# Antibody variants against the toxin RelG

RelG is a bacterial toxin, and the sequence here may be one domain of it. The site is mostly helical, bordered by a strand and the N-terminus, and mixes acidic and hydrophobic side chains.

Target: MVLYKILWKKSAEKDLKNIPHKLINRIIEVIDSLSKNPLPPRVRKITGSVNLYRLRIGDYRIIYEVNSNIKNVMIIYIRNRKDVYK

Starting antibody Fv: VH: QVQLVESGGGVVRPGRSLRLSCAASGFTLSDYAMNWVRQAPGKGLEWVAYISSYVDVTYYRDSVKGRFTISRDDSKNTLYLQMNSLRTEDTAVYYCARQDSYINPSGQYYKILGVWGLGTTVTVSS VL: DIVMTQSPLSLSVTPGEPASISCRSSQSLLYILGLNYLDWYLQKPGHSPQLLIYLVSNRGSGVPDRFSGSGSGTEYTLKISRVEAEDVGVYYCMQTLTPLLTFGQGTKLEIK

Predicted complex (target, then binder):
Amino acid sequence: MVLYKILWKKSAEKDLKNIPHKLINRIIEVIDSLSKNPLPPRVRKITGSVNLYRLRIGDYRIIYEVNSNIKNVMIIYIRNRKDVYK
Amino acid sequence: QVQLVESGGGVVRPGRSLRLSCAASGFTLSDYAMNWVRQAPGKGLEWVAYISSYVDVTYYRDSVKGRFTISRDDSKNTLYLQMNSLRTEDTAVYYCARQDSYINPSGQYYKILGVWGLGTTVTVSS
Amino acid sequence: DIVMTQSPLSLSVTPGEPASISCRSSQSLLYILGLNYLDWYLQKPGHSPQLLIYLVSNRGSGVPDRFSGSGSGTEYTLKISRVEAEDVGVYYCMQTLTPLLTFGQGTKLEIK
């Protein structure tokens, strides 16, 4: 089995501090699982993008990029839907 | 009071099956990733299997892959390890362990095996 | 799989003297926020393992300050400044970089 490498933009790392304690286990678990399957059930491709995808966990959105040629996942941001415009 | 209690261990011949149970109390099992860790007599700790809490992902050490199945029943707050085609090298004390993720006040994220059961003994002998 | 290698595998220490245990990983444990995902566990005789140190250098709850950890990348050290009788047991390093957790072989600490 070939696993994807999980990479993080610095802004996504900082977003972790804003995640409610009760959701942190779920969000980290979902991100870790992308190494095994970068396109899990319920993922949505971002309309008009080449490689951007969105997952929902409660009110939070994980936006990430998949590069299947080099087996990388880049975590772009993790934000509450009310904060999407920033 | 947070607690994990394993059961279902015993003495069996090679090729047979056992199912281990791990009953959780004081917390909701479905909120946490869970692990089985084993320790052969006089030997070190060896990770066996992992089950996610949310995304239904499992991982196994190579030596048990295809023979062991980790599962959970959230309505019973219980974790299981189904062990098929047992071998003498599977002889060990089996622990279940809760995996915690946490952000401490300094903003550091960590994962630990924060809650361990008392263990249940499996002996595979001809 | 990430292989964790401990040295020494056995240690006999006079009470009051320091002890040092090394742990090496087959790849870097550095990950997000500049943190290294390396923990230490202690298993006292007849007991289940318990967390000692997380993220290299952070003591778990109730762990005395004579325990300290250091290291980065692939090289890590646990130190006990003054060994006491209650410190007897087996010490394990463990990586948490991946869901495929791996332990070192263990270092048995005994009182001389």

Structures and outcomes alike are computed, so every statement about binding is a prediction, not a measurement. H: and L: mark the antibody's heavy and light chains, each numbered sequentially; target residues have no prefix. The starting Fv is the first working design.

## Variant 1

The mutations are H:tyrosine 54 to alanine, L:tyrosine 31 to isoleucine and L:isoleucine 32 to lysine. H:Tyr54 rests against Arg26 and Val30, and both light-chain residues against Trp8. The model suggests that affinity is far lower than before. No reliable pose emerges, though shrinking or charging residues at two packing sites is a plausible cause.

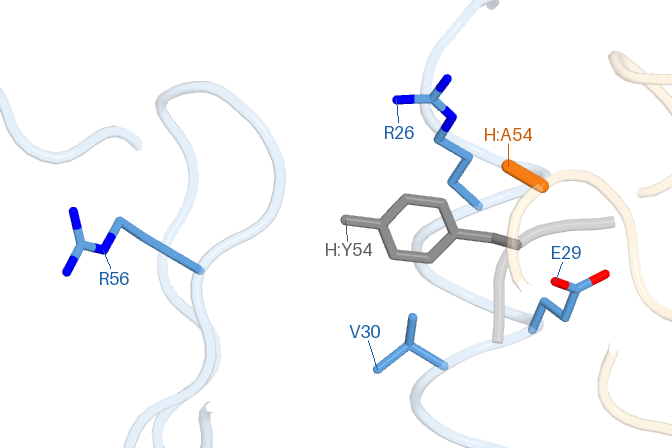
H:tyrosine 54 to alanine, overlaid on the earlier pose, with the old side chain gray, the new orange, and target residues Arg26, Glu29 and Val30 blue. Only one of the repeated predictions is pictured each time, with dashes for its possible hydrogen bonds; some don't hold up in repeat predictions, and the text doesn't count them.

## Variant 2

H:tyrosine 32 to serine accompanies H:serine 53 to asparagine. The tyrosine grazes Asn25, and H:Ser53 hydrogen-bonds to Glu29 through backbone and side chain. The predicted complex is looser than with the working design. H:Ser32 makes no lasting contact, H:Asn53 keeps only the backbone bond, and H:Tyr54 shifts off Val30. The larger asparagine may nudge the loop.

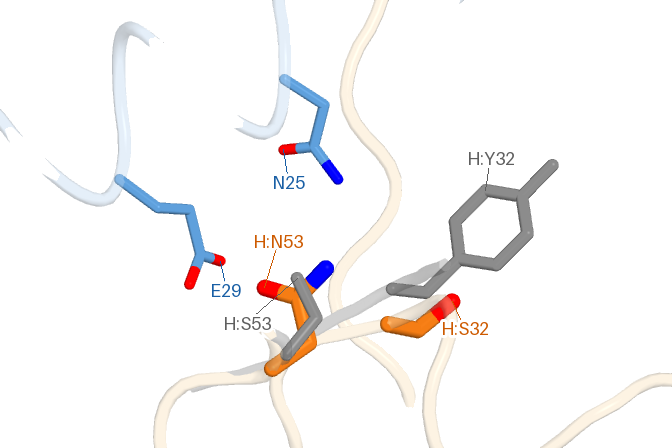
H:serine 53 to asparagine and H:tyrosine 32 to serine, with Asn25 and Glu29.

## Variant 3

This variant combines H:serine 53 to asparagine, H:valine 55 to proline and H:isoleucine 103 to leucine. The first two positions hydrogen-bond to Glu29, and the third touches Ile24. It is predicted to perform far worse, with no dependable pose. Proline lacks a backbone NH, so it may disrupt the hold on Glu29.

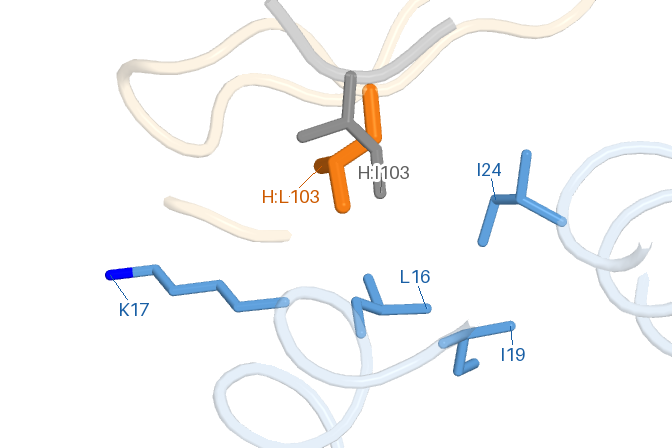
H:isoleucine 103 to leucine, with Leu16, Lys17, Ile19 and Ile24.

## Variant 4

L:isoleucine 32 to tyrosine and L:leucine 33 to phenylalanine enlarge two residues lying against Glu13. Computed binding underperforms the working design. Both rings reach Trp8, but L:Tyr31 loses its contacts there and the backbone bond to Glu13 disappears. The added bulk seems to rearrange the loop.

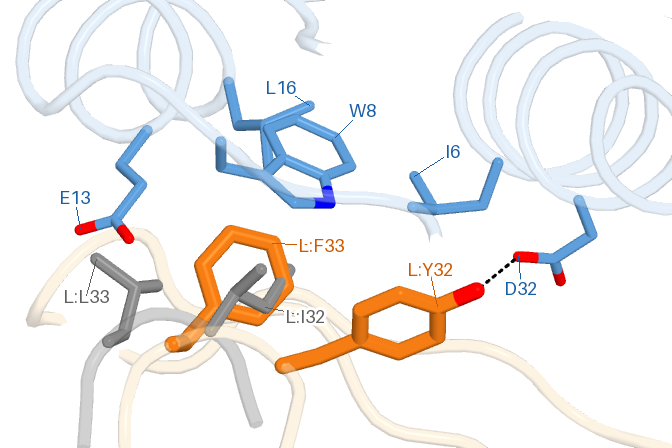
L:isoleucine 32 to tyrosine and L:leucine 33 to phenylalanine, with Ile6, Trp8 and Glu13.

## Variant 5

H:serine 53 to alanine and H:valine 55 to proline alter two hydrogen-bond partners of Glu29. Relative to the working design, predicted binding deteriorates sharply. The pose is uncertain, but the proline shared with variant 3 is the likelier culprit.

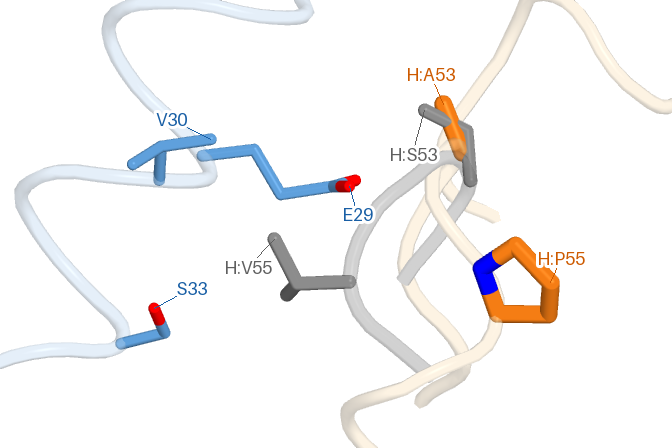
H:valine 55 to proline and H:serine 53 to alanine, overlaid on the earlier pose, with Glu29, Val30 and Ser33.

## Variant 6

H:serine 53 to tyrosine, H:valine 55 to arginine and H:serine 101 to tyrosine replace compact residues, the first two bonded to Glu29 and the third to Asn25. The model puts affinity far lower than before. It offers no trustworthy pose; large side chains probably obstruct the close approach that backbone bonds require.

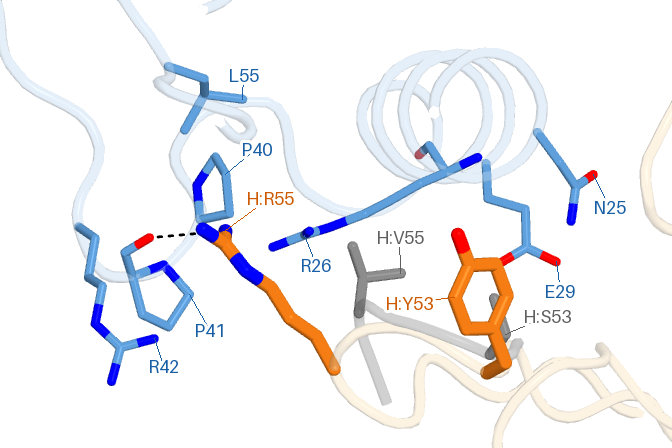
H:valine 55 to arginine and H:serine 53 to tyrosine, with Asn25, Arg26, Glu29 and Arg42.

## Variant 7

H:tyrosine 54 to histidine comes with L:proline 99 to tyrosine. H:Tyr54 contacts Arg26 and Val30, while the proline has no stable partner. The modelled complex is looser than before. H:His54 keeps Arg26 but loses Val30, and L:Tyr99 only skims the target. H:Ser101 also loses its backbone bond to Asn25. Either mutation could be responsible.

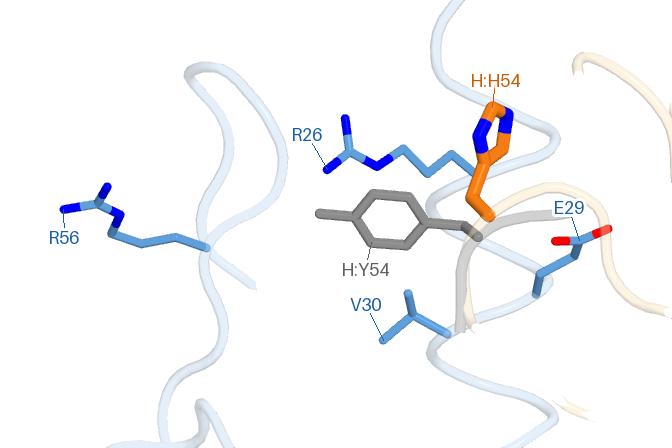
H:tyrosine 54 to histidine, with Arg26, Glu29 and Val30.

## Variant 8

The mutations are H:aspartate 100 to tyrosine and L:isoleucine 32 to histidine. The aspartate brushes Asn25, and the isoleucine meets Trp8 and Glu13. The variant is expected to perform worse than the working design. L:His32 keeps both partners, but H:Tyr100 finds none, and H:Ser101 loses its side-chain bond to Asn25. Polar histidine may suit Trp8 less well.

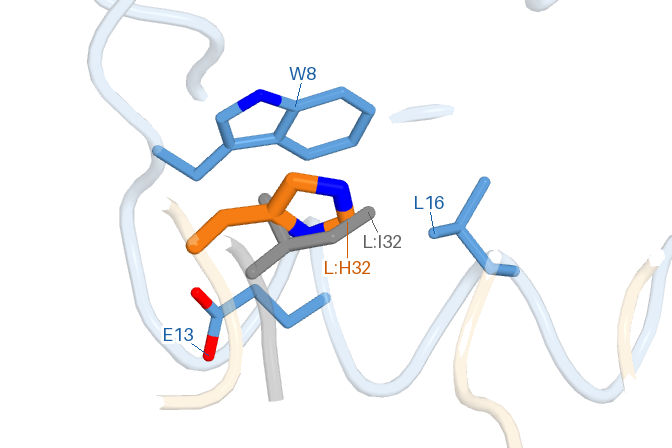
L:isoleucine 32 to histidine, with Trp8, Glu13 and Leu16.

## Variant 9

H:serine 52 to alanine and H:isoleucine 103 to phenylalanine change residues touching Glu29 and Ile24, respectively. Predicted binding outperforms the working design, and both mutations are carried forward. H:Ala52 stays against Glu29 and H:Phe103 meets His21, although H:Ser101 loses its backbone bond to Asn25. Aromatic packing may help, but its effect cannot be separated from the alanine's.

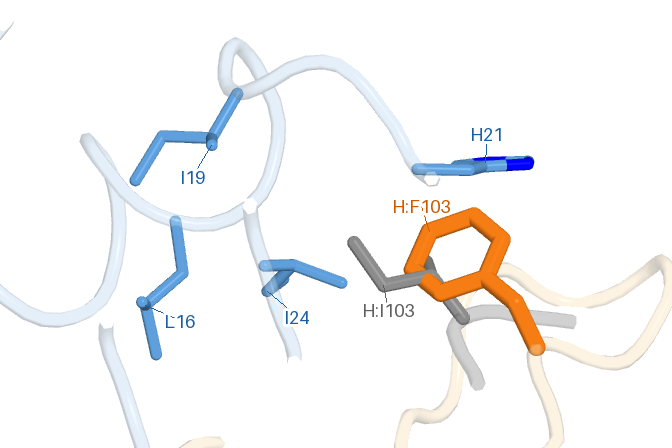
H:isoleucine 103 to phenylalanine, with Leu16, His21 and Ile24.

## Variant 10

H:glutamine 99 to methionine and H:tyrosine 110 to leucine affect CDR-H3 residues without steady target contacts. Computed binding improves, and this becomes the working design. Neither new residue engages RelG, yet H:Ser101 regains its backbone bond to Asn25 and L:Tyr31 gains a hydrogen bond to Asp32. The effect is presumably indirect, through loop shape.

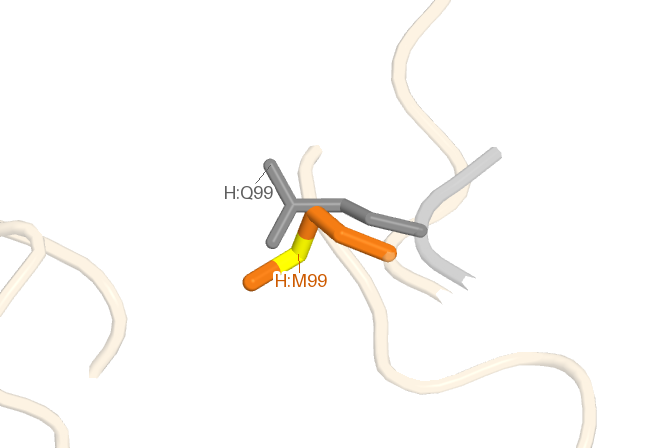
H:glutamine 99 to methionine, with no target residue close enough to draw.

## Variant 11

L:tyrosine 31 to valine is paired with L:isoleucine 32 to tyrosine. L:Tyr31 lies against Ile6 and Trp8 and hydrogen-bonds to Trp8 and Asp32; L:Ile32 also touches Trp8. The model suggests far lower affinity. L:Tyr32 reaches Trp8, Leu16 and Ile28, but L:Val31 hardly meets the target. A ring next door apparently cannot replace the lost contacts.

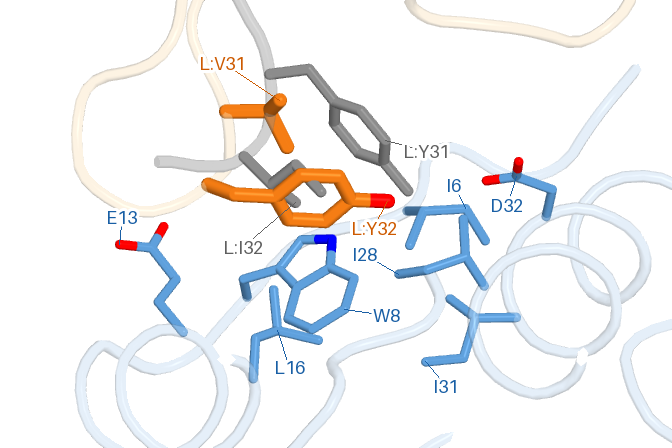
L:tyrosine 31 to valine and L:isoleucine 32 to tyrosine, with Trp8, Leu16 and Ile28.

## Variant 12

The mutations are H:tyrosine 59 to histidine, H:serine 101 to glycine and L:leucine 33 to glycine. The first position contacts Lys36, the second Asn25, and the third Glu13 and Leu16. The predicted complex is much looser. H:His59 still meets Lys36 and both glycines keep their backbone bonds, but the leucine's packing is gone. That loss and greater flexibility may both contribute.

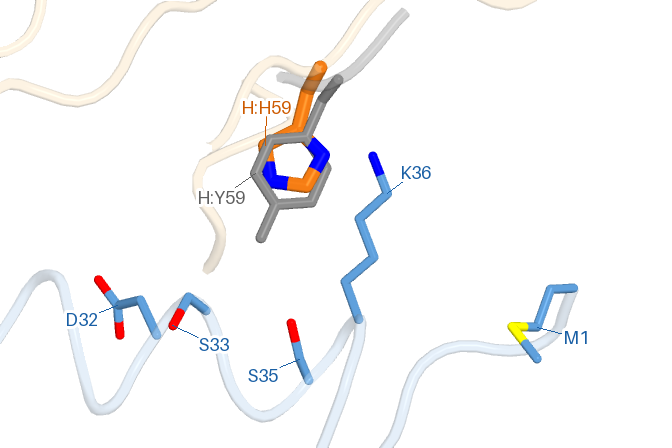
H:tyrosine 59 to histidine, with Asp32, Ser33 and Lys36.

## Variant 13

L:tyrosine 31 to isoleucine and L:isoleucine 32 to valine shrink two neighbors of Trp8. In the model, the variant performs far worse than the working design. L:Ile31 holds no contact and L:Val32 only grazes Trp8 and Glu13, suggesting that these side chains leave the tryptophan poorly covered.

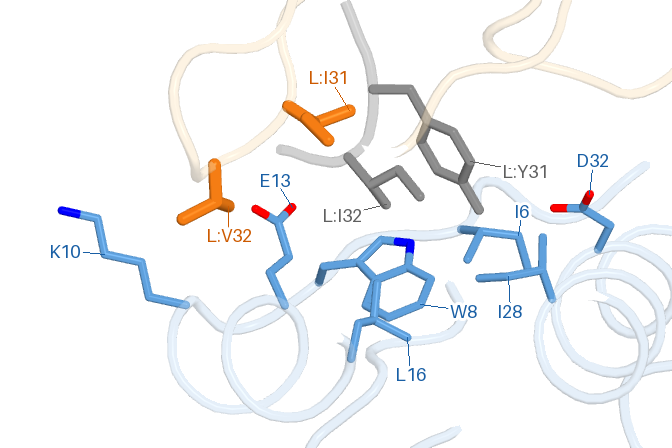
L:tyrosine 31 to isoleucine and L:isoleucine 32 to valine, with Ile6, Trp8 and Glu13.

## Variant 14

H:serine 53 to asparagine alters a partner of Glu29, and L:tyrosine 31 to histidine a partner of Ile6, Trp8 and Asp32. Predicted binding falls far short of the working design. H:Asn53 keeps its backbone bond, but L:His31 disengages. The salt bridge from H:Lys111 to Asp32 and backbone bonds to Asn25 and Glu13 also vanish, so the disturbance appears to spread across the interface.

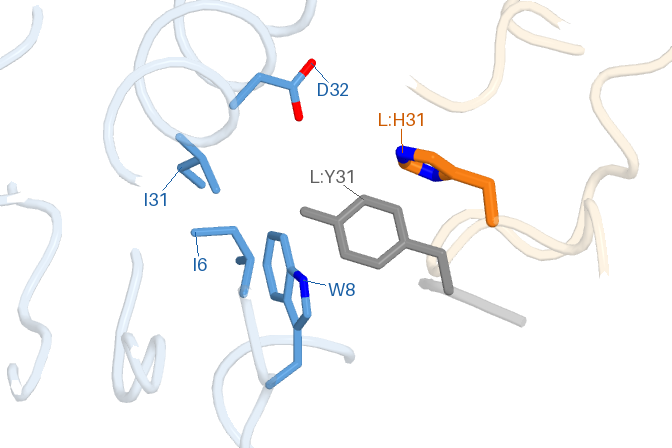
L:tyrosine 31 to histidine, with Ile6, Trp8 and Asp32.

## Variant 15

H:valine 55 to serine joins L:leucine 33 to tyrosine. The valine bonds to Glu29 through its backbone and touches Val30; the leucine meets Glu13 and Leu16. Modelled binding deteriorates. L:Tyr33 adds contact with Lys17 and another bond to Glu13, while H:Ser55 loses its hold. The heavy-chain loss may outweigh the light-chain gain.

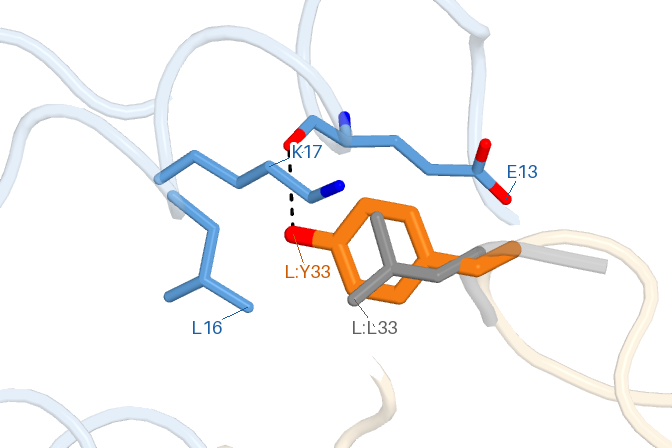
L:leucine 33 to tyrosine, with Glu13, Leu16 and Lys17.

## Variant 16

This variant combines H:serine 53 to alanine, H:tyrosine 54 to phenylalanine and H:tyrosine 102 to glycine. H:Ser53 bonds to Glu29, H:Tyr54 lies across Asn25, Arg26 and Glu29, and H:Tyr102 brushes Asn25. The model suggests higher affinity, and all three enter the working design.

H:Ala53 keeps the backbone bond, H:Phe54 and H:Gly102 retain their predecessors' contacts, and L:Leu100 gains Met1. The hydroxyls at H:53 and H:54 appear dispensable, although no single mutation can be credited.

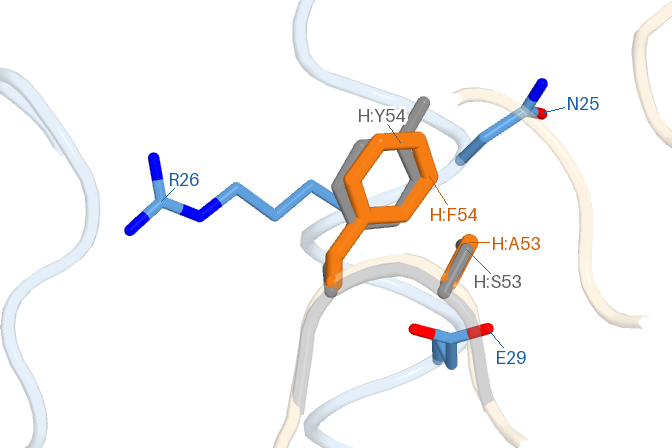
H:tyrosine 54 to phenylalanine and H:serine 53 to alanine, with Asn25, Arg26 and Glu29.

## Variant 17

H:phenylalanine 54 to histidine changes the ring over Asn25, Arg26 and Glu29, and L:tyrosine 31 to leucine the one beside Ile6, Trp8 and Asp32. The predicted complex is about as tight as before, and the working design stands. H:His54 keeps the same partners. L:Leu31 loses the hydrogen bonds but still rests on Trp8, while L:Ile32 gains Glu13 and Leu16. Preserved packing may explain why this variant fares better than the others mutated at L:31.

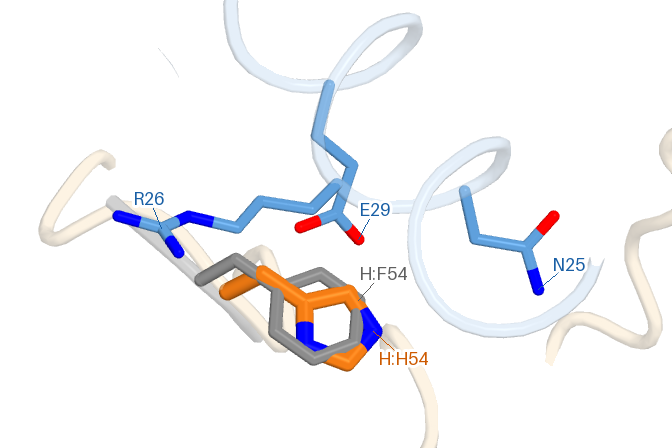
H:phenylalanine 54 to histidine, with Asn25, Arg26 and Glu29.

## What RelG wants from a binder

The best design is variant 16, which includes the mutations of variants 9 and 10 and is predicted to bind far better than the start.

Final Fv: VH: QVQLVESGGGVVRPGRSLRLSCAASGFTLSDYAMNWVRQAPGKGLEWVAYIAAFVDVTYYRDSVKGRFTISRDDSKNTLYLQMNSLRTEDTAVYYCARMDSGFNPSGQYLKILGVWGLGTTVTVSS VL: DIVMTQSPLSLSVTPGEPASISCRSSQSLLYILGLNYLDWYLQKPGHSPQLLIYLVSNRGSGVPDRFSGSGSGTEYTLKISRVEAEDVGVYYCMQTLTPLLTFGQGTKLEIK

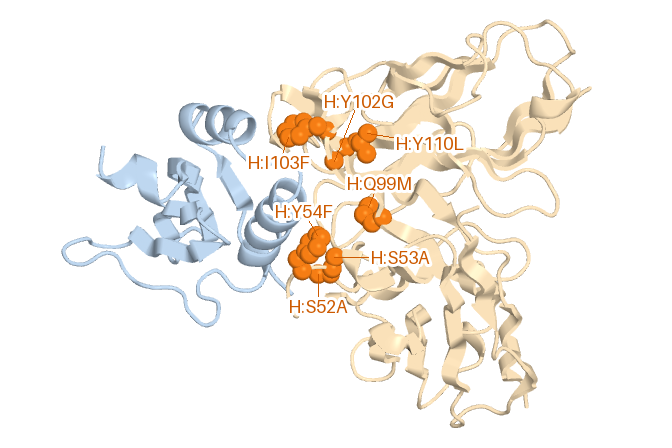
The final complex, with RelG pale blue, the antibody pale orange, and side chains that differ from the start as orange spheres.

The predictions favor a CDR-H2 that holds Glu29 through the backbone of H:53 to H:55, with small residues at H:52 and H:53, a ring at H:54, and valine at H:55 against Val30. Nearby, H:Thr58 and H:Tyr59 engage Lys36. In CDR-H3, the favored design bonds H:Ser101 to Asn25, covers Ile24 with H:Phe103 and H:Tyr109, and pairs H:Lys111 with Asp32. H:Met99, H:Gly102 and H:Leu110 may support that loop indirectly.

On the light chain, the predictions favor covering Trp8, with tyrosine or possibly leucine at L:31 and isoleucine at L:32, while L:Leu33 spans Glu13 and Leu16.

They disfavor larger residues at H:53; proline, arginine or serine at H:55; valine, isoleucine or histidine at L:31; and rings at L:32 or L:33. Because every variant combines mutations, each of these preferences remains an inference.